# A nanobody against a Streptomyces helix-turn-helix regulator

The starting design is a 113-residue nanobody that sets all three of its binding loops against the helices of a helix-turn-helix transcriptional regulator from Streptomyces. All structures and binding outcomes here are computed, not measured.

Target sequence: MDGDDRRRRFGGYLAGLRQGTGLSQRQLAARLCTVSGTHSVTRNEVSRWERGERVPESWLPFLARALGVGPADMEQAAAYARGDQRSRPSSTRRRPGGSPDYREPATGRAL

Starting nanobody: QVQLQESGGGLVQPGGSLRLSCAASGTSLRGFKVGWYRQAPGKERELVASITSDGTTNYAESVEGRFTISRDNVKNTLYLQMNSLKPEDTAMYYCRDWFWDSWGQGTQVTVSS

Predicted structure:
Amino acid sequence: MDGDDRRRRFGGYLAGLRQGTGLSQRQLAARLCTVSGTHSVTRNEVSRWERGERVPESWLPFLARALGVGPADMEQAAAYARGDQRSRPSSTRRRPGGSPDYREPATGRAL
Amino acid sequence: QVQLQESGGGLVQPGGSLRLSCAASGTSLRGFKVGWYRQAPGKERELVASITSDGTTNYAESVEGRFTISRDNVKNTLYLQMNSLKPEDTAMYYCRDWFWDSWGQGTQVTVSS
Repeated sequence: MDGDDRRRRFGGYLAGLRQGTGLSQRQLAARLCTVSGTHSVTRNEVSRWERGERVPESWLPFLARALGVGPADMEQAAAYARGDQRSRPSSTRRRPGGSPDYREPATGRAL
Repeated sequence: QVQLQESGGGLVQPGGSLRLSCAASGTSLRGFKVGWYRQAPGKERELVASITSDGTTNYAESVEGRFTISRDNVKNTLYLQMNSLKPEDTAMYYCRDWFWDSWGQGTQVTVSS
């Protein structure tokens, strides 16, 4: 598992939260501008975050407010995406019953 | 990270119903894809059903029409309603979270007359 995969999972998490609120990417960008008091977020920035291009570190508190998520939950997911070692499984990745690790096609879409 | 605990398994006659629960702790499941797998003795673990954060469901062909996956974000719990159970549904059932790659300990479902 590499850092690109983790960032894509985080992007999917943000997309899933946004979709659950019914906001478009443009509407989320507008809400982030409102709650932050800036004009610096566009739909394109939200799209890049949701594709996993980077973890939007400075925006995490505003994303938590805009999406109605506990700040601690947002930070835990972001820490995992950064490769912080807080709660990840062991490196050998064993599963009960011998099931193979399933990897979905298009793993960066929704988590 | 999230910890998952399944419950609701048991012994049931063919044609019966059970509802499985997967209680999550450590973090909210909101925003994550979650689902159910099962493993019968001597067989590989197989996907039964999954649900995305926006509510899109996917079912194995063998259970479509009989099983319904759902989630309750307030209770932080994933459910599997299993109706019209068959002996072939006998297995250990596990819940999974795709973000954390977390699995529960499993709950046994046995369908037998």

Numbering runs sequentially along each chain, without an antibody scheme. In CDR1, the binder's Thr27, Arg30 and Phe32 meet target Asp73, Leu17 and Tyr13, respectively. In CDR2, Ser53 rests on target Gly16. In CDR3, Phe99 and Trp100 lie against target Ala77 and Tyr80, while Asp101 forms a salt bridge with target Arg9. This design is our first reference, the design against which a mutant is made and judged.

## CDR1 and the aromatic stretch of CDR3

Changing Ser28 to Val in CDR1 has a strongly negative predicted effect. The serine only grazes target Asp73, yet the mutant cannot be placed reliably on the target. A branched, nonpolar group may sit poorly beside that acid, though so light a contact explains little.

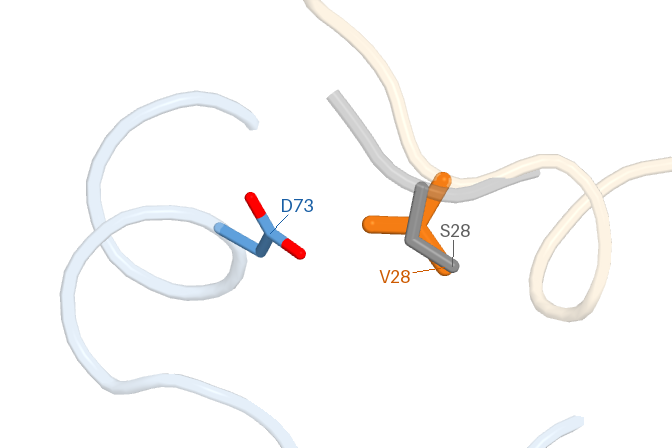
Ser28 to Val, overlaid on the reference pose near Asp73, with the old side chain gray, the new one orange and target residues blue. Here and below, any dashes link polar atoms that lie close in one sampled model; the text counts only contacts that most of the models share.

With Phe99 to Ile in CDR3, the nanobody is expected to be a much weaker binder. Phe99 nestles against target Arg9, Ala77 and Tyr80, and its backbone hydrogen-bonds to Arg9. The mutant has no convincing pose, perhaps because isoleucine cannot fill the space of a broad, flat ring.

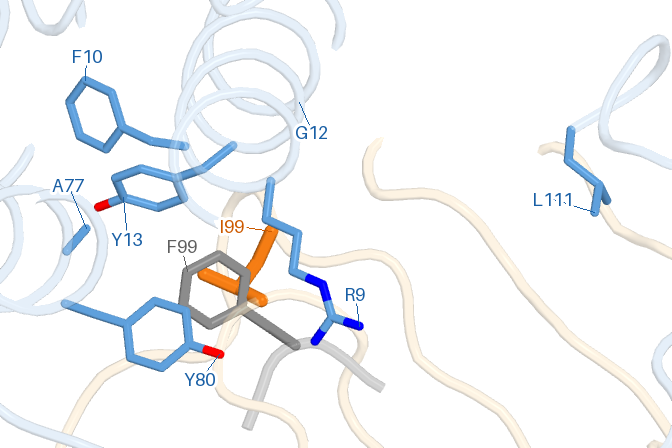
Phe99 to Ile, with target residues including Arg9, Tyr13, Ala77 and Tyr80.

Lys33 to Tyr, in CDR1, is also expected to give a much weaker binder. The lysine forms a salt bridge with target Glu104, which neutral tyrosine cannot do. Lost charge or added bulk could be responsible, but the mutant's placement is too uncertain to tell.

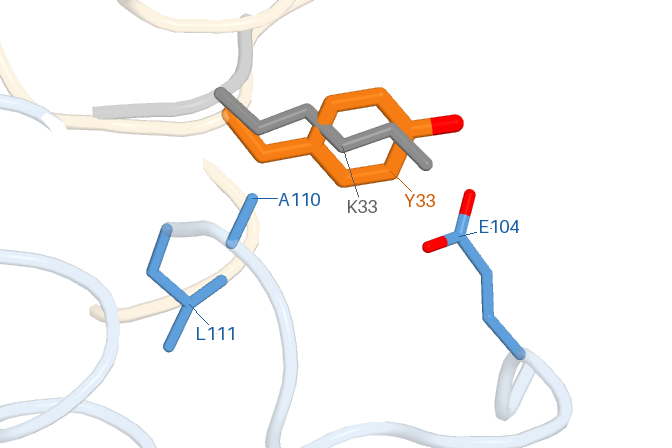
Lys33 to Tyr, overlaid on the reference pose near target Glu104, Ala110 and Leu111.

For Trp98 to Val in CDR3, the predicted effect is large and negative. Trp98 hydrogen-bonds to target Arg9 through its backbone, which valine could also do in principle, yet no dependable pose emerges. The large ring may help hold the loop in shape.

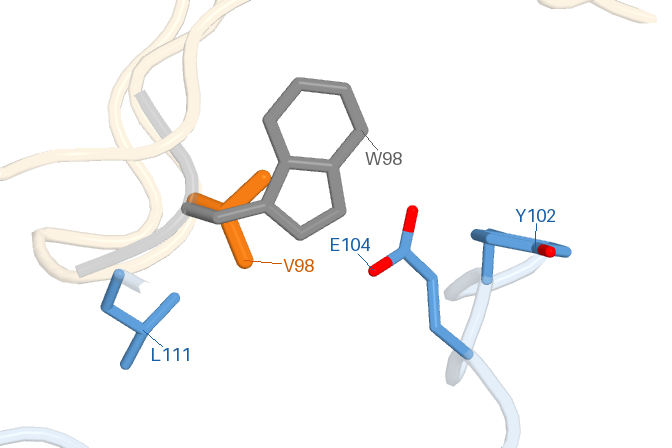
Trp98 to Val, overlaid on the reference pose near target Tyr102, Glu104 and Leu111.

The CDR1 mutant Gly31 to Tyr is expected to be a far weaker binder. Glycine skims target Gly12, Tyr13 and Leu17, whereas the mutant finds no clear way to sit. There is probably no room for a ring this close to the helix.

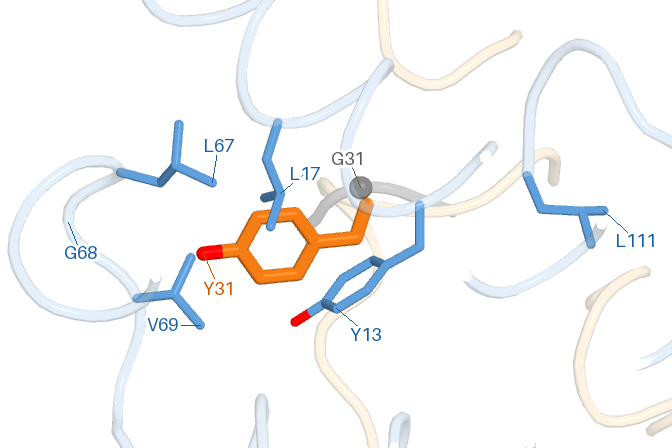
Gly31 to Tyr, overlaid on the reference pose near target Tyr13, Leu17 and Leu67 through Val69.

## CDR2 and the glycines of CDR1

Changing Ser53 to Gly in CDR2 has a positive predicted effect. Serine presses on target Gly16, while glycine only brushes Gly16 and Gly20. The pose shifts, and the binder's Asp54 comes to rest against target Gln19. Glycines leave this face of the target helix nearly bare, so removing a side chain may let the loop settle closer. This mutant becomes the reference.

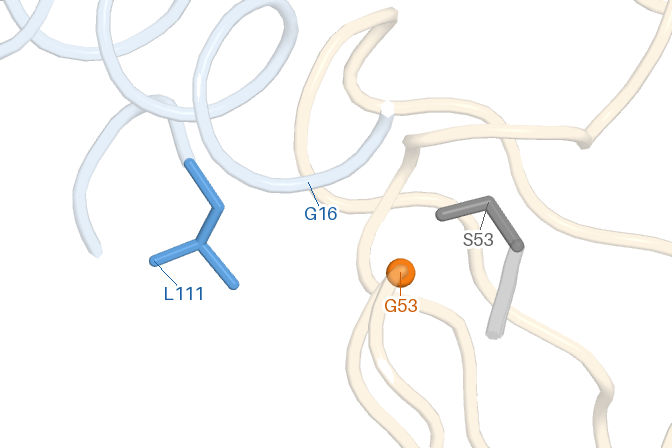
Ser53 to Gly, with target Gly16 and Leu111.

Gly26 to Tyr, at the start of CDR1, leaves predicted binding about the same. Both residues make only glancing contact with target Gln76, suggesting that the ring finds little to hold. The reference keeps Gly26.

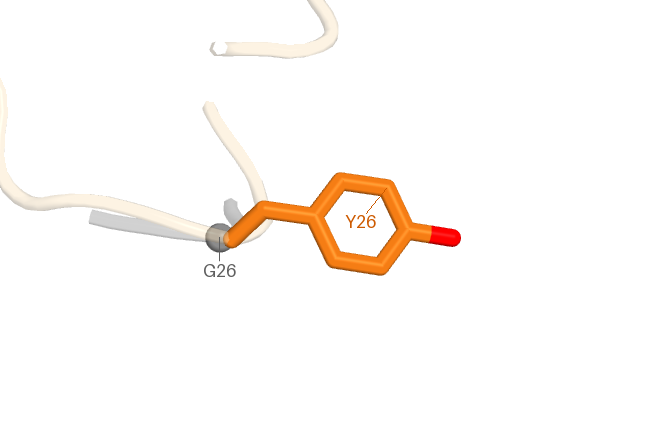
Gly26 to Tyr, with no target residue near enough to draw.

Gly31 to Tyr, now alongside Gly53, has a strongly negative predicted effect. Here the glycine lightly touches target Gly12, Tyr13, Gly16 and Leu17, and the mutant again lacks a trustworthy pose. The shift in seating apparently opens no space for a ring.

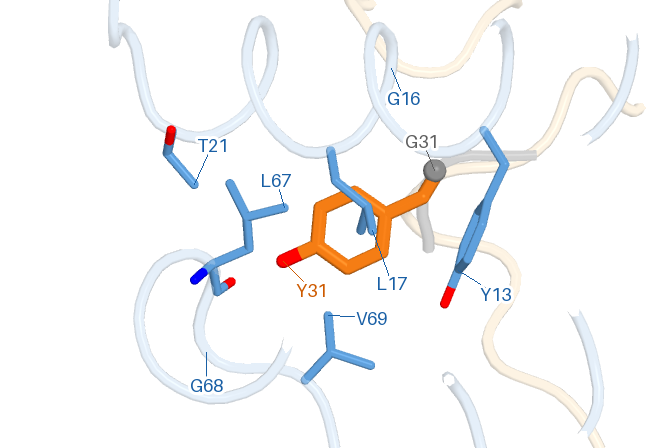
Gly31 to Tyr, overlaid on the reference pose near target Tyr13, Gly16, Leu17 and Thr21.

For Gly26 to Asn, the predicted effect is roughly neutral. The pose moves, but asparagine only grazes target Gln76, as glycine does, and its amide gains no hydrogen bond to the target. The change is not kept.

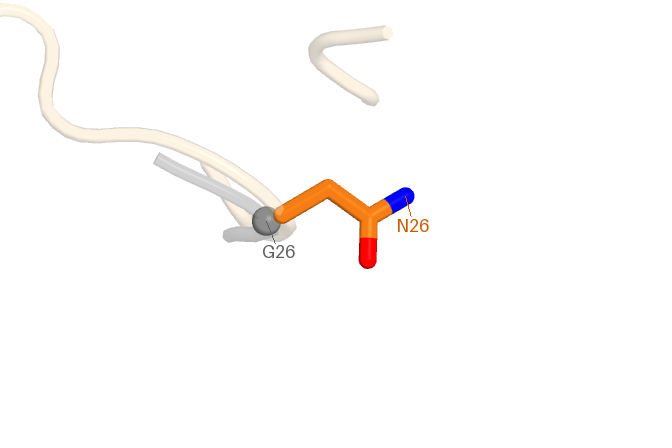
Gly26 to Asn, with no target residue within drawing range.

## CDR3 beside target Tyr80

With Trp100 to Phe, the nanobody is expected to be a stronger binder. The smaller ring keeps target Gln76 and Tyr80 but gives up Ala77, while the neighbouring Phe99 gains contact with target Tyr13. Trimming one ring may let the pair fit better together. Phe100 joins Gly53 in the reference.

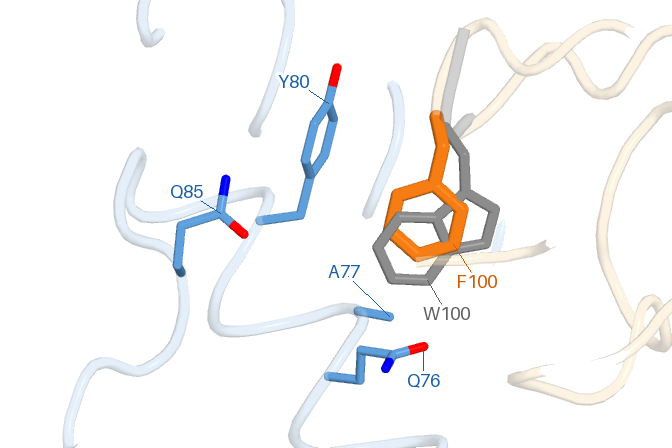
Trp100 to Phe, with target Gln76, Ala77, Tyr80 and Gln85.

## CDR2 on the glycine-lined helix

The predicted effect of Asp54 to Gly is positive. Aspartate leans on target Gln19; glycine, in a shifted pose, lightly meets Gly16, Gln19 and Gly20. As at position 53, less side chain seems to suit this flat surface, although lost charge or a freer backbone could also contribute. Gly54 is carried forward.

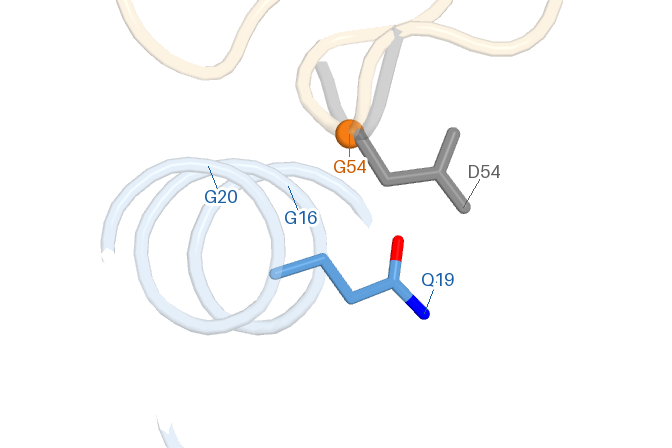
Asp54 to Gly, with the previous binder overlaid on the new pose near target Gly16, Gln19 and Gly20.

Gly53 to Thr is expected to make a much weaker binder. The light contacts move from target Gly16 and Gly20 to Gly12 and Gly16, the nanobody shifts, and its Thr27 loses a hydrogen bond to target Asp73. Glycine outperforms both serine and threonine here, suggesting that a side chain props the loop away and can disturb even distant contacts.

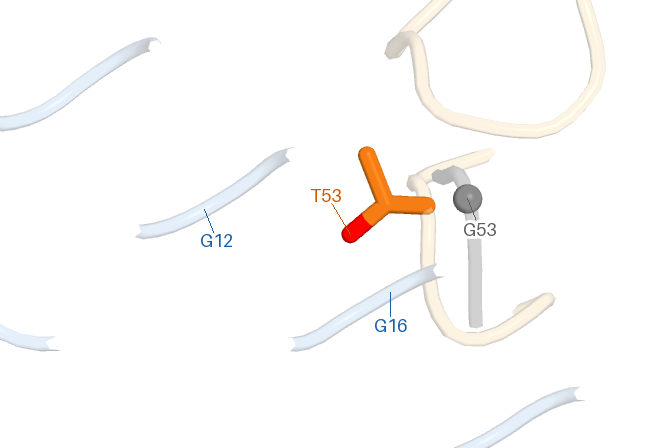
Gly53 to Thr, with the previous binder overlaid on the new pose near target Gly12 and Gly16.

## Side chains across CDR1 and CDR3

Changing Arg30 to Tyr in CDR1 has a negative predicted effect. Both residues lie against target Leu17, but the pose shifts and arginine's hydrogen bonds to the target backbone at Leu67 and Gly68 disappear. Tyrosine seems to replace arginine's nonpolar stem but not its hydrogen-donating tip.

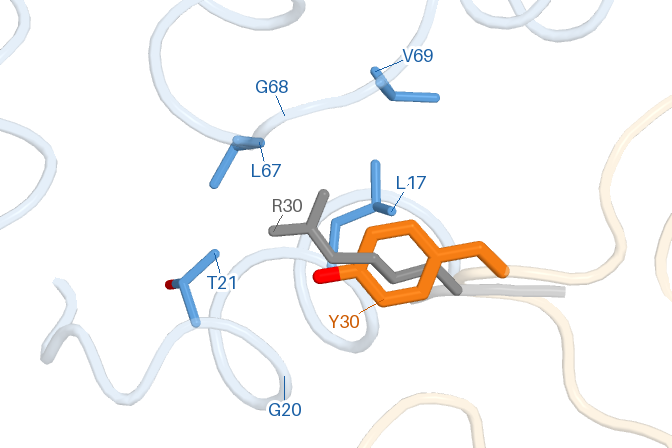
Arg30 to Tyr, with target residues including Leu17, Leu67 and Gly68.

The Phe99 to Leu mutant is expected to be a weaker binder. In the current reference, Phe99 contacts target Arg9, Phe10, Tyr13, Ala77 and Tyr80. Leucine retains only Tyr13 and Ala77 and drops the backbone hydrogen bond to Arg9. As the pose adjusts, the binder's Phe100 picks up target Ala77, but Thr27 loses a hydrogen bond to target Gln76. Together with the isoleucine result, this suggests that spanning the two helices takes a ring, not just a hydrophobic group.

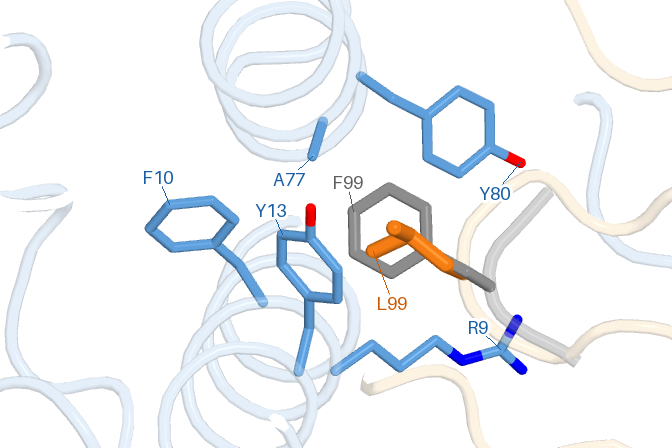
Phe99 to Leu, with target Arg9, Phe10, Tyr13, Ala77 and Tyr80.

For Phe100 to Ile, the predicted effect is strongly negative. Isoleucine stays against target Tyr80 and even adds a backbone hydrogen bond to it, but loses Gln76. The pose moves, breaking the bond from the binder's Thr27 to target Asp73. Both tryptophan and phenylalanine reach Gln76 and Tyr80 together, so an aromatic face probably matters more than the added bond.

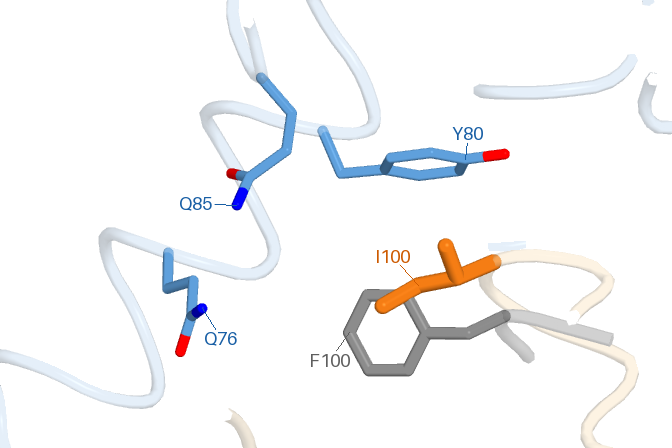
Phe100 to Ile, with target Gln76, Tyr80 and Gln85.

Gly26 to Tyr, repeated on the current reference, is expected to bind about equally well. Glycine brushes target Gln76, while tyrosine makes no consistent target contact in the shifted pose. The position appears to lie at the rim of the interface, and the reference stays as it is.

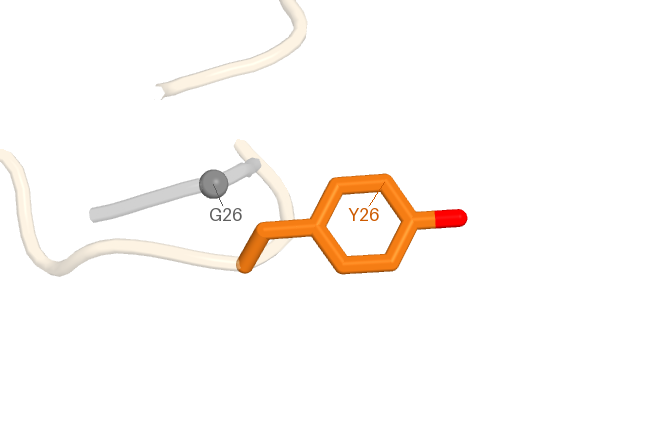
Gly26 to Tyr, with no target residue close enough to show.

## The whole interface

The best design combines Ser53 to Gly, Asp54 to Gly and Trp100 to Phe. It is expected to be a much stronger binder than the starting nanobody, and its interface is modelled with confidence.

Final nanobody: QVQLQESGGGLVQPGGSLRLSCAASGTSLRGFKVGWYRQAPGKERELVASITGGGTTNYAESVEGRFTISRDNVKNTLYLQMNSLKPEDTAMYYCRDWFFDSWGQGTQVTVSS

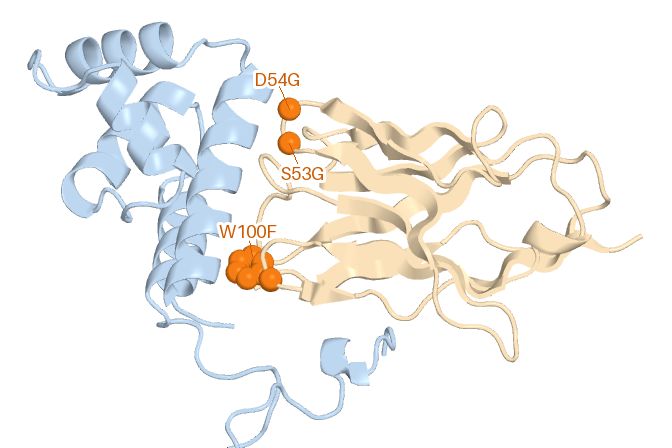
The final complex, with the target pale blue, the binder pale orange and the side chains that differ from the start as orange spheres.

The predictions favor an aromatic core in CDR3: Phe99 between the target helices bearing Tyr13 and Tyr80, Phe100 against target Gln76 and Tyr80, and Trp98 beside them. Target Arg9 is held by this loop's backbone and by Asp101. In CDR1, Thr27 hydrogen-bonds to target Asp73 and Gln76, Arg30 reaches the target backbone at Leu67 and Gly68, and Phe32 covers target Tyr13.

Where the binder passes over the glycine-lined helix, at its positions 31, 53 and 54, the predictions favor glycine. They disfavor bulk there, aliphatic replacements for the CDR3 rings, and tyrosine in place of Arg30. They also prefer Ser28 over valine and Lys33 over tyrosine, though neither is a main contact in the final model. Position 26 tolerates the changes tried but gains nothing from them.